# Fitting an antibody to the HoxE domain

The target is a HoxE domain protein of the bidirectional hydrogenase complex, from Bacillota.

Target sequence: MMTINICIGSACHLKGSYNVVSELQEMIEESGLGDRVELTGVFCLGHCTDAVSVQIGDEVFSVNTDNVGEFFKNQVLAKI

Starting antibody Fv: VH: QVQLVQSGAEVKKPGSSVKVSCKASGGTFPAYAISWVRQAPGQGLEYLGYIESVNGRTRYNQKFKGRVTITADKSTSTAYMELSSLRSEDTAVYYCARAEIDLRNWEINFYWGQGTMVTVSS VL: DVVMTQSPLSLPVTLGQPASISCRSSQSLENKELYFFFYWFQQRPGQSPRRLIYKVSNRSSGVPDRFSGSGSGTDFTLKISRVEAEDVGVYYCMQELNNQWTFGQGTKLEIK

Here is the predicted structure of the unmutated complex.
Amino acid sequence: MMTINICIGSACHLKGSYNVVSELQEMIEESGLGDRVELTGVFCLGHCTDAVSVQIGDEVFSVNTDNVGEFFKNQVLAKI
Amino acid sequence: QVQLVQSGAEVKKPGSSVKVSCKASGGTFPAYAISWVRQAPGQGLEYLGYIESVNGRTRYNQKFKGRVTITADKSTSTAYMELSSLRSEDTAVYYCARAEIDLRNWEINFYWGQGTMVTVSS
Amino acid sequence: DVVMTQSPLSLPVTLGQPASISCRSSQSLENKELYFFFYWFQQRPGQSPRRLIYKVSNRSSGVPDRFSGSGSGTDFTLKISRVEAEDVGVYYCMQELNNQWTFGQGTKLEIK
């Protein structure tokens, strides 16, 4: 089970966390990964980024609608 | 069906500390926050801070100048709030509140403990 | 810092009559995305608070349809179409912004 922690507090929401979550949910469903990948919301990841802060394991990524596809390919599909 | 049970009422002298516990039963979400909120007699709700379940990260209301410490023990499903250097104006009911984040519905569900009366008097 | 200001602070109402409670944010919520983090809580006498309304206008499960929420920008309203005895208590608006939870002062609803 891969767990993806996504910052959803008001600051990250203004950076587009709703759209990032929605796109990740669609990609997980379309890839048939619903029982192997879990999205989890948190209020604070402790790292400032320019976009939405997203964590897998100990790594934090800066994700927006422009790069979410590349994020999913390189950090989810390639590592699952 | 999350239930939060807090420790019992306490009477404290000024200058001492109090540690209130909040034990959870139920709850299926792996990620949540435990927030602490107090209510002085006849007054409104006042936020103290929170702890994240996933990473243990804490955030505090700056008003308390480092007097508040929030911790958690994952093995017992119990969160703690400690308030030091107590003053008479710290007399209040202290609540814990568990915020569960449901990304499917984009809502935050709140479950509140029963409250713990802390009385600070000489 | 965000301040949430409720009006009125005391609301005596005759049973069966409507009630209206206002909440104003000191910081404009011009971005509608912030409505995700706006709530109304109800605290009955001797009880813990409970979430009544979330996302400005959505009733929590088990909340009667006589309760409704509305608003935009800086101004938000909780309405009770016909007050019942069980509605006695204190009502709080709350906004999360910048990882801080800010409550209004509370509105005490009483039957007169």
């Amino acid at each position: 089970m891969m767990t993806i922690n996504i910052c959803i507090g008001s600051a990250c929401h203004l950076k587009g966390s709703y759209n990032v979550v929605s796109e990740l949910q669609e990609m997980i469903e379309e890839s048939g990964l619903g029982d192997r990948v879990e999205l989890t919301g948190v209020f604070c990841l402790g790292h400032c980024t320019d976009a939405v802060s997203v964590q897998i394991g100990d790594e934090v990524f800066s994700v927006n609608t422009d790069n979410v596809g590349e994020f999913f390919k390189n950090q989810v599909l390639a590592k699952i | 069906q999350v239930q939060l049970v807090q420790s019992g009422a306490e009477v404290k002298k000024p200058g001492s500390s109090v540690k209130v516990s909040c034990k959870a039963s139920g709850g299926t979400f792996p990620a949540y926050a435990i927030s602490w909120v107090r209510q002085a007699p006849g007054q409104g709700l006042e936020y103290l801070g929170y702890i994240e379940s996933v990473n243990g990260r804490t955030r505090y209301n700056q008003k308390f100048k480092g007097r508040v410490t929030i911790t958690a023990d994952k093995s017992t499903s119990t969160a703690y709030m400690e308030l030091s250097s107590l003053r008479s104006e710290d007399t209040a009911v202290y609540y814990c509140a568990r915020a569960e984040i449901d990304l499917r519905n984009w809502e935050i569900n709140f479950y509140w403990g029963q409250g713990t009366m802390v009385t600070v008097s000489s | 810092d965000v301040v949430m200001t409720q009006s009125p602070l005391s609301l005596p109402v005759t049973l069966g009559q409507p009630a209206s409670i206002s909440c104003r944010s000191s910081q404009s919520l011009e971005n509608k995305e912030l409505y995700f983090f706006f709530y109304w809580f109800q605290q009955r006498p001797g009880q813990s608070p409970r979430r009544l309304i979330y996302k400005v206008s959505n009733r929590s499960s088990g909340v009667p349809d006589r309760f409704s929420g509305s608003g935009s920008g800086t101004d938000f309203t909780l309405k009770i179409s016909r007050v019942e005895a069980e509605d006695v208590g204190v009502y709080y608006c709350m906004q999360e912004l910048n990882n801080q939870w800010t409550f209004g002062q509370g509105t005490k609803l009483e039957i007169k």

The heavy chain covers a target strand containing Thr40, Gly41 and Val42, the following loop at Phe43 and Cys44, and a helix bearing Tyr18 and Val21. It also reaches target Ile8, while the light chain lies against target Ser10, His13 and Leu14. Numbering is sequential along each chain.

Each step mutates the parent sequence, the best design so far, and is compared with it. All structures and changes in binding are computed predictions, unconfirmed by measurement.

## 1. Heavy-chain A33Y and Y50I

Heavy-chain Ala33 rests on target Phe43, and heavy-chain Tyr50 grazes target Phe43 and Cys44. What happens when A33Y and Y50I relocate the aromatic ring?

Prediction: The design scores about level with the parent sequence, which stays. Heavy-chain Tyr33 packs against target Val42 and Phe43 and hydrogen-bonds to the loop backbone, while the isoleucine makes no steady contact. Heavy-chain Asn55 loses its own bond to that backbone, so gains and losses may cancel.

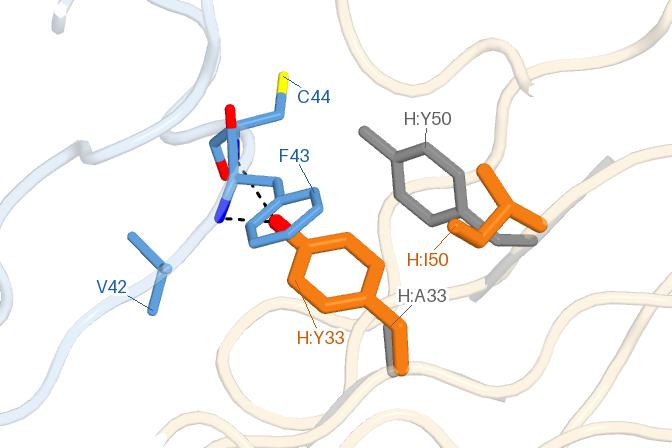
Heavy-chain A33Y and Y50I beside target Val42, Phe43 and Cys44, with old side chains gray, new ones orange and target residues blue. Here and below, any dashes link polar atoms that lie close in one sampled model; a bond that most other predictions lack is treated as absent in the text.

## 2. Heavy-chain I101Y and light-chain E33Q

Heavy-chain Ile101, in CDR-H3, touches target Ile8, Gly41, Val42 and Phe43. Light-chain Glu33 hydrogen-bonds to target His13. How do a larger ring and a neutral amide fare?

Prediction: They score about the same as the parent sequence and are not kept. Tyrosine preserves the isoleucine's contacts, suggesting that this nonpolar patch can accommodate a ring. Glutamine still touches target His13, without the hydrogen bonds.

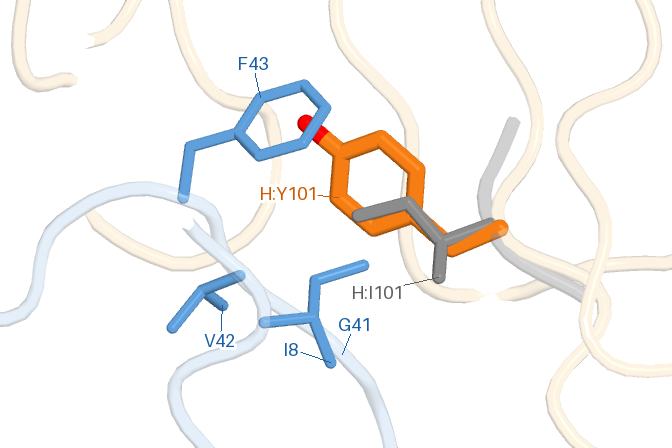
Heavy-chain I101Y with target Ile8, Gly41, Val42 and Phe43.

## 3. Heavy-chain F29S and light-chain N99D

Heavy-chain Phe29, in CDR-H1, has no steady target contact. Light-chain Asn99, in CDR-L3, brushes target Gly9, Phe43 and Cys44. What do a small polar residue and an added negative charge do?

Prediction: The pair scores above the parent sequence, and both mutations carry forward. Neither new residue engages the target firmly. Light-chain Phe36 gains contact with target Ile8 and light-chain Glu33 loses a hydrogen bond, but the contacts do not explain the improvement.

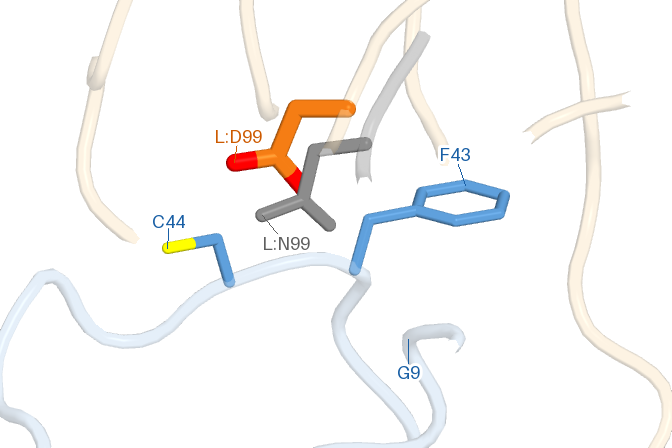
Light-chain N99D with target Gly9, Phe43 and Cys44.

## 4. Heavy-chain A99W and light-chain N98T

Heavy-chain Ala99 just reaches target Phe43, and the backbone of light-chain Asn98 hydrogen-bonds to target Ser10. What follows from tryptophan and threonine here?

Prediction: The result scores below the parent sequence. Threonine keeps the backbone bond and tryptophan packs against target Phe43, but heavy-chain Glu52 and Asn55 lose hydrogen bonds to the target loop. The bulky ring may displace them.

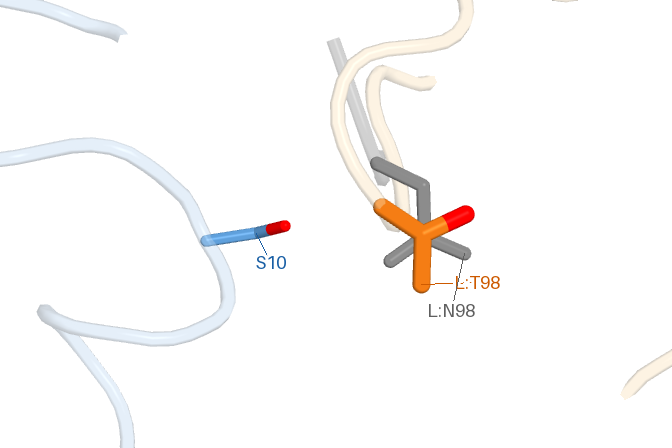
Light-chain N98T with target Ser10.

## 5. Heavy-chain A99I and W106F

Heavy-chain Trp106, in CDR-H3, spans target Ile8, His13, Ser17, Tyr18 and Val21. What if it shrinks to phenylalanine while heavy-chain Ala99, near target Phe43, grows to isoleucine?

Prediction: This design scores far below the parent sequence. Isoleucine meets target Phe43, but phenylalanine misses target Ser17, and light-chain Phe36 leaves target Ile8. A smaller ring may fill the site less well, although crowding by the isoleucine could also contribute.

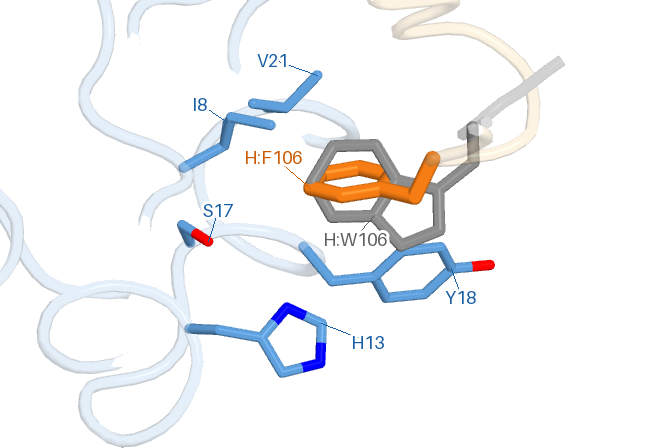
Heavy-chain W106F with target Ile8, His13, Ser17, Tyr18 and Val21.

## 6. Heavy-chain A31T and N55V

Heavy-chain Ala31 touches target Thr40, and heavy-chain Asn55, in CDR-H2, hydrogen-bonds to the backbone of target Cys44. How do threonine and valine compare?

Prediction: Together they score below the parent sequence. Threonine adds contact with target Val42, but valine's side chain cannot hydrogen-bond, and heavy-chain Glu52 also loses its hold on target Phe43. The lost polar contacts probably outweigh the added packing.

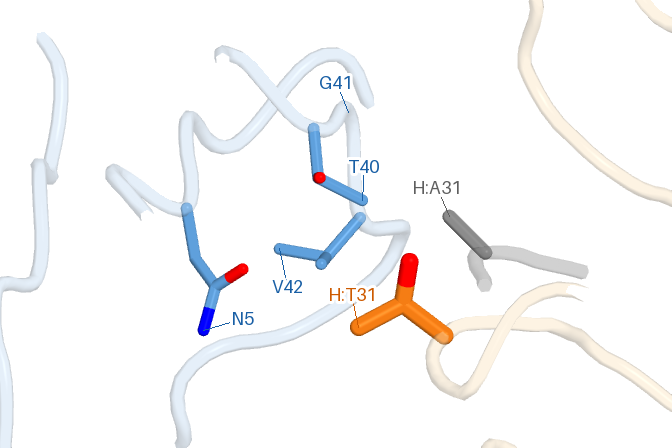
Heavy-chain A31T with target Asn5, Thr40, Gly41 and Val42.

## 7. Heavy-chain A99L and W106T

Heavy-chain Ala99 skims target Phe43, while heavy-chain Trp106 bridges target Ile8 and the helical surface. What do leucine and threonine make of these sites?

Prediction: The variant scores below the parent sequence. Leucine packs against target Phe43, but threonine touches only target Tyr18. Extra packing on the loop seems unable to replace tryptophan's broad surface.

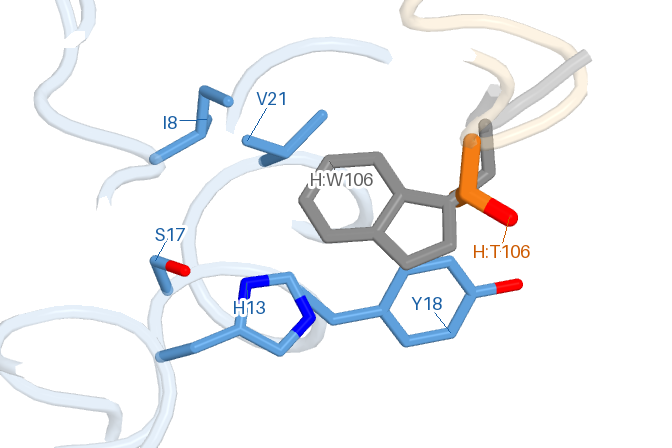
Heavy-chain W106T with target Ile8, His13, Ser17, Tyr18 and Val21.

## 8. Heavy-chain I101T and light-chain L97N

Heavy-chain Ile101 lies across target Ile8 and Gly41 through Phe43, and light-chain Leu97 grazes target Ser10. What if both become polar?

Prediction: This step scores below the parent sequence. Asparagine remains peripheral. Threonine hydrogen-bonds to the backbone of target Gly41 but loses target Val42, and heavy-chain Glu52 loses contacts with target Val42 and Phe43. New hydrogen bonds, here and elsewhere, apparently do not compensate.

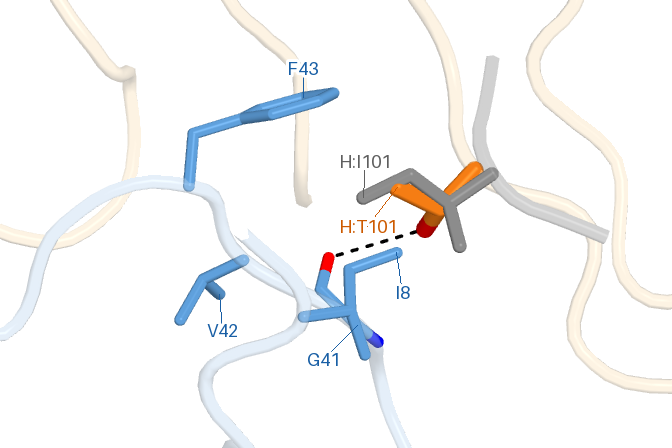
Heavy-chain I101T with target Ile8, Gly41, Val42 and Phe43.

## 9. Heavy-chain P30S and I101H

Heavy-chain Pro30 lightly brushes target Glu38 and Thr40, while heavy-chain Ile101 links target Ile8 to the strand and loop. Where do serine and histidine leave the design?

Prediction: It scores far below the parent sequence. Serine stays marginal, histidine retains only target Ile8, and heavy-chain Leu103 loses its backbone bond to target Gln25. Since tyrosine is tolerated in step 2, histidine's polarity is a likelier problem than its size, though removing proline may matter too.

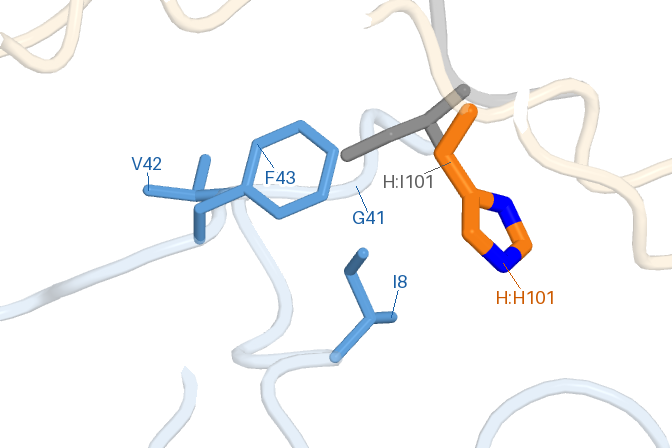
Heavy-chain I101H with target Ile8, Gly41, Val42 and Phe43.

## 10. Heavy-chain I101A and L103M

Heavy-chain Leu103 sits against target Val21, Leu39, Thr40 and Gly41, next to the patch under heavy-chain Ile101. What comes of making the leucine a flexible methionine and the isoleucine an alanine?

Prediction: The combination scores below the parent sequence. Alanine reaches only target Gly41, and methionine gives up target Leu39. Both reduce nonpolar packing, so either could be responsible.

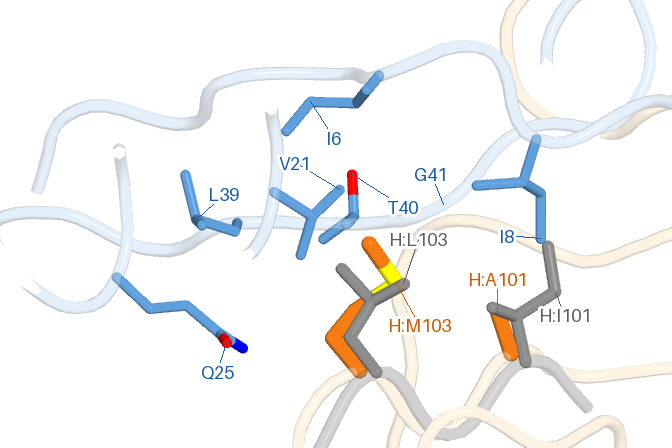
Heavy-chain I101A and L103M with target residues including Ile8, Val21, Leu39 and Gly41.

## 11. Heavy-chain I101V and light-chain F36L

Light-chain Phe36, in CDR-L1, touches target Ile8 and His13. Heavy-chain Ile101 extends from target Ile8 to Val42 and Phe43. How do smaller, still nonpolar residues perform?

Prediction: They score below the parent sequence. Valine no longer reaches target Val42, and leucine only grazes target His13. Despite some new contacts elsewhere, nonpolar character seems insufficient without the reach.

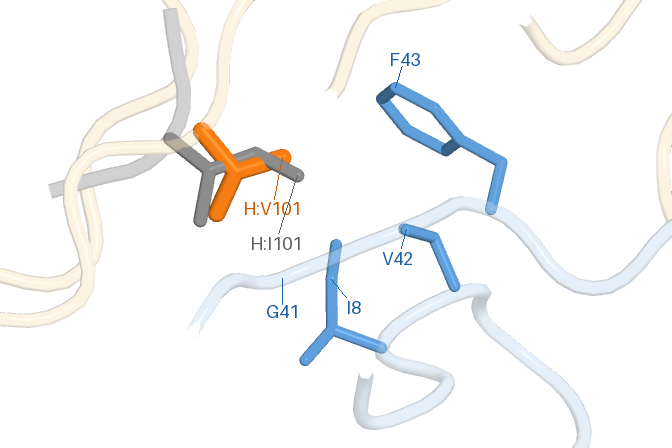
Heavy-chain I101V with target Ile8, Gly41, Val42 and Phe43.

## 12. Heavy-chain A31S and I101V

Heavy-chain Ala31 rests on target Thr40, and heavy-chain Ile101 covers the next stretch of that strand. What happens when I101V is paired with A31S?

Prediction: This pairing also scores below the parent sequence. Serine trades packing against target Thr40 for a hydrogen bond to the backbone of target Gly41. Valine again misses target Val42, which casts suspicion on I101V, although neither step isolates it.

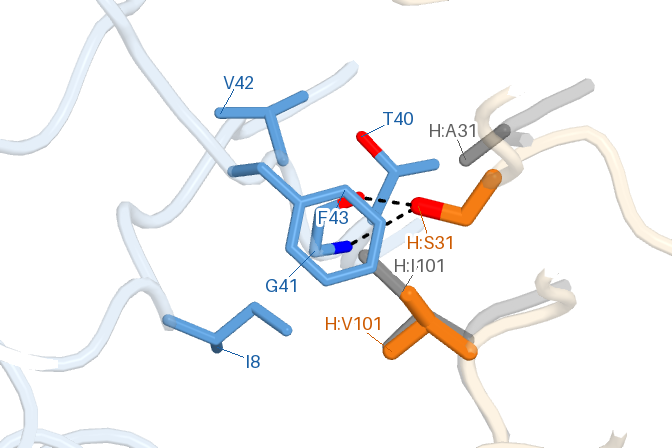
Heavy-chain A31S and I101V with target Ile8 and Thr40 through Phe43.

## 13. Heavy-chain V54I and I108A

Heavy-chain Val54 touches target Val42, and heavy-chain Ile108 touches target Phe43. What if the first grows and the second shrinks?

Prediction: The design scores far below the parent sequence, and the antibody shifts on the target. Alanine has no steady contact, the new isoleucine meets target Asp58, and heavy-chain Glu52 leaves target Val42 and Phe43. Lost support at one position or crowding at the other could drive the shift.

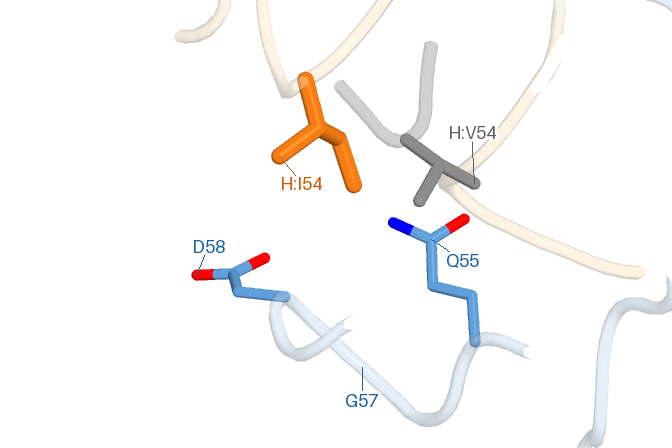
Heavy-chain V54I with target Gln55, Gly57 and Asp58, the old binder laid onto the new pose.

## 14. Heavy-chain E52R and light-chain F36Y

Heavy-chain Glu52 packs against target Val42 and Phe43 and hydrogen-bonds to the backbone of target Phe43 and Cys44. Light-chain Phe36 contacts target Ile8 and His13. What do a charge reversal and an added hydroxyl bring?

Prediction: The variant scores far below the parent sequence. It cannot be placed reliably on the target, so its contacts are unknown. Arginine's side chain cannot accept backbone hydrogen bonds as glutamate's can, a plausible cause, but the tyrosine may share the blame.

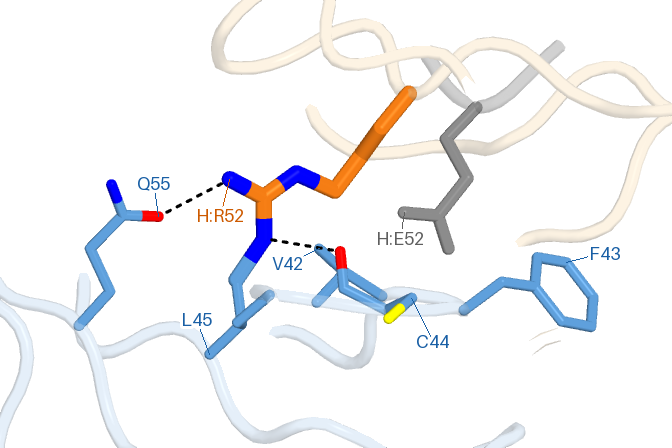
Heavy-chain E52R with target Val42 through Leu45 and Gln55.

## 15. Heavy-chain N105R and light-chain E96M

Neither heavy-chain Asn105, in CDR-H3, nor light-chain Glu96, in CDR-L3, steadily touches the target. What changes with arginine and methionine?

Prediction: The design scores above the parent sequence and replaces it. Methionine packs against target Phe43, while arginine makes no steady contact. Heavy-chain Ala31 gains target Gly41, and heavy-chain Leu103 loses its bond to target Gln25. A nonpolar side chain probably suits the aromatic ring better than a carboxylate, but the two mutations' effects cannot be separated.

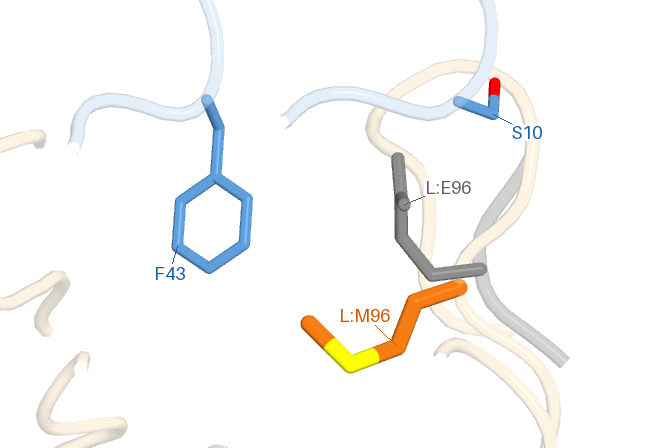
Light-chain E96M with target Ser10 and Phe43.

## 16. Heavy-chain R57K and light-chain F37Y

Heavy-chain Arg57 lies against target Cys44 and Gly46, and light-chain Phe37 against target Gly9, Ser10 and His13. How do two conservative mutations fare?

Prediction: They score below the parent sequence. Tyrosine keeps the packing and hydrogen-bonds to the backbone of target Ile8. Lysine, however, only skims the loop, and light-chain Asn31 and Leu34 lose contact with target Leu14 and Ser10, respectively. These losses may outweigh the new bond.

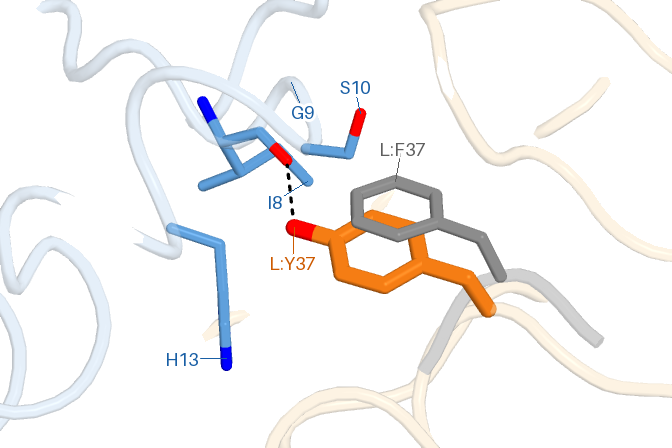
Light-chain F37Y with target Ile8, Gly9, Ser10 and His13.

## 17. Heavy-chain W106F and light-chain D99N

Heavy-chain Trp106 still covers target Ile8 and the helical surface, and light-chain Asp99 brushes target Gly9, Phe43 and Cys44. What if W106F accompanies a return to asparagine?

Prediction: The result scores below the parent sequence. Asparagine packs against target Phe43, but phenylalanine loses target Ile8 and Ser17. This fits a preference for tryptophan, although undoing N99D may also carry a cost.

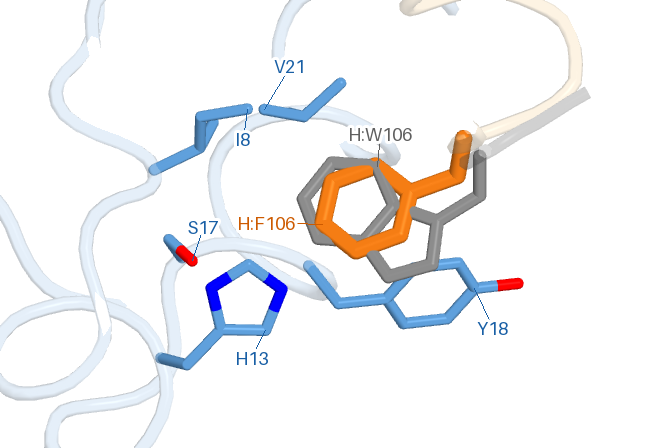
Heavy-chain W106F with target Ile8, His13, Ser17, Tyr18 and Val21.

## What this target wants from a binder

The best design comes from step 15 and scores far above the start, with a confidently predicted interface. It carries heavy-chain F29S and N105R and light-chain N99D and E96M.

Final sequence: VH: QVQLVQSGAEVKKPGSSVKVSCKASGGTSPAYAISWVRQAPGQGLEYLGYIESVNGRTRYNQKFKGRVTITADKSTSTAYMELSSLRSEDTAVYYCARAEIDLRRWEINFYWGQGTMVTVSS VL: DVVMTQSPLSLPVTLGQPASISCRSSQSLENKELYFFFYWFQQRPGQSPRRLIYKVSNRSSGVPDRFSGSGSGTDFTLKISRVEAEDVGVYYCMQMLNDQWTFGQGTKLEIK

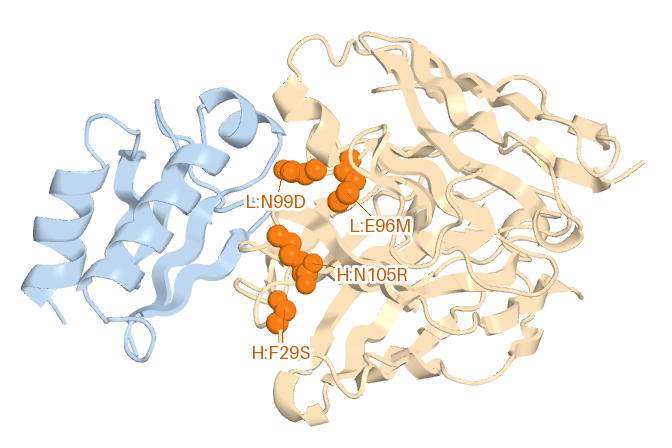
The final complex, with the target pale blue, the binder pale orange and side chains that differ from the start as orange spheres.

Because the mutations come in pairs, preferences at single positions are inferences. The predictions favor a nonpolar CDR-H3 with enough reach: heavy-chain Ile101 spanning target Ile8 and Gly41 through Phe43, heavy-chain Leu103 between helix and strand, and the broad ring of heavy-chain Trp106 on the helical surface. Around target Phe43, they favor nonpolar packing from heavy-chain Ile108 and light-chain Met96.

They also favor polar partners for the target loop's backbone, heavy-chain Glu52 and Asn55, with heavy-chain Arg57 alongside, and aromatic light-chain Phe36 and Phe37 against target His13.

The predictions argue against shortening the CDR-H3 contact residues, reversing the charge of heavy-chain Glu52, or trading packing for an extra hydrogen bond. Every design that enlarges heavy-chain Ala99 also scores lower. The predicted gains come from positions with little or no previous target contact, with the central side chains left in place.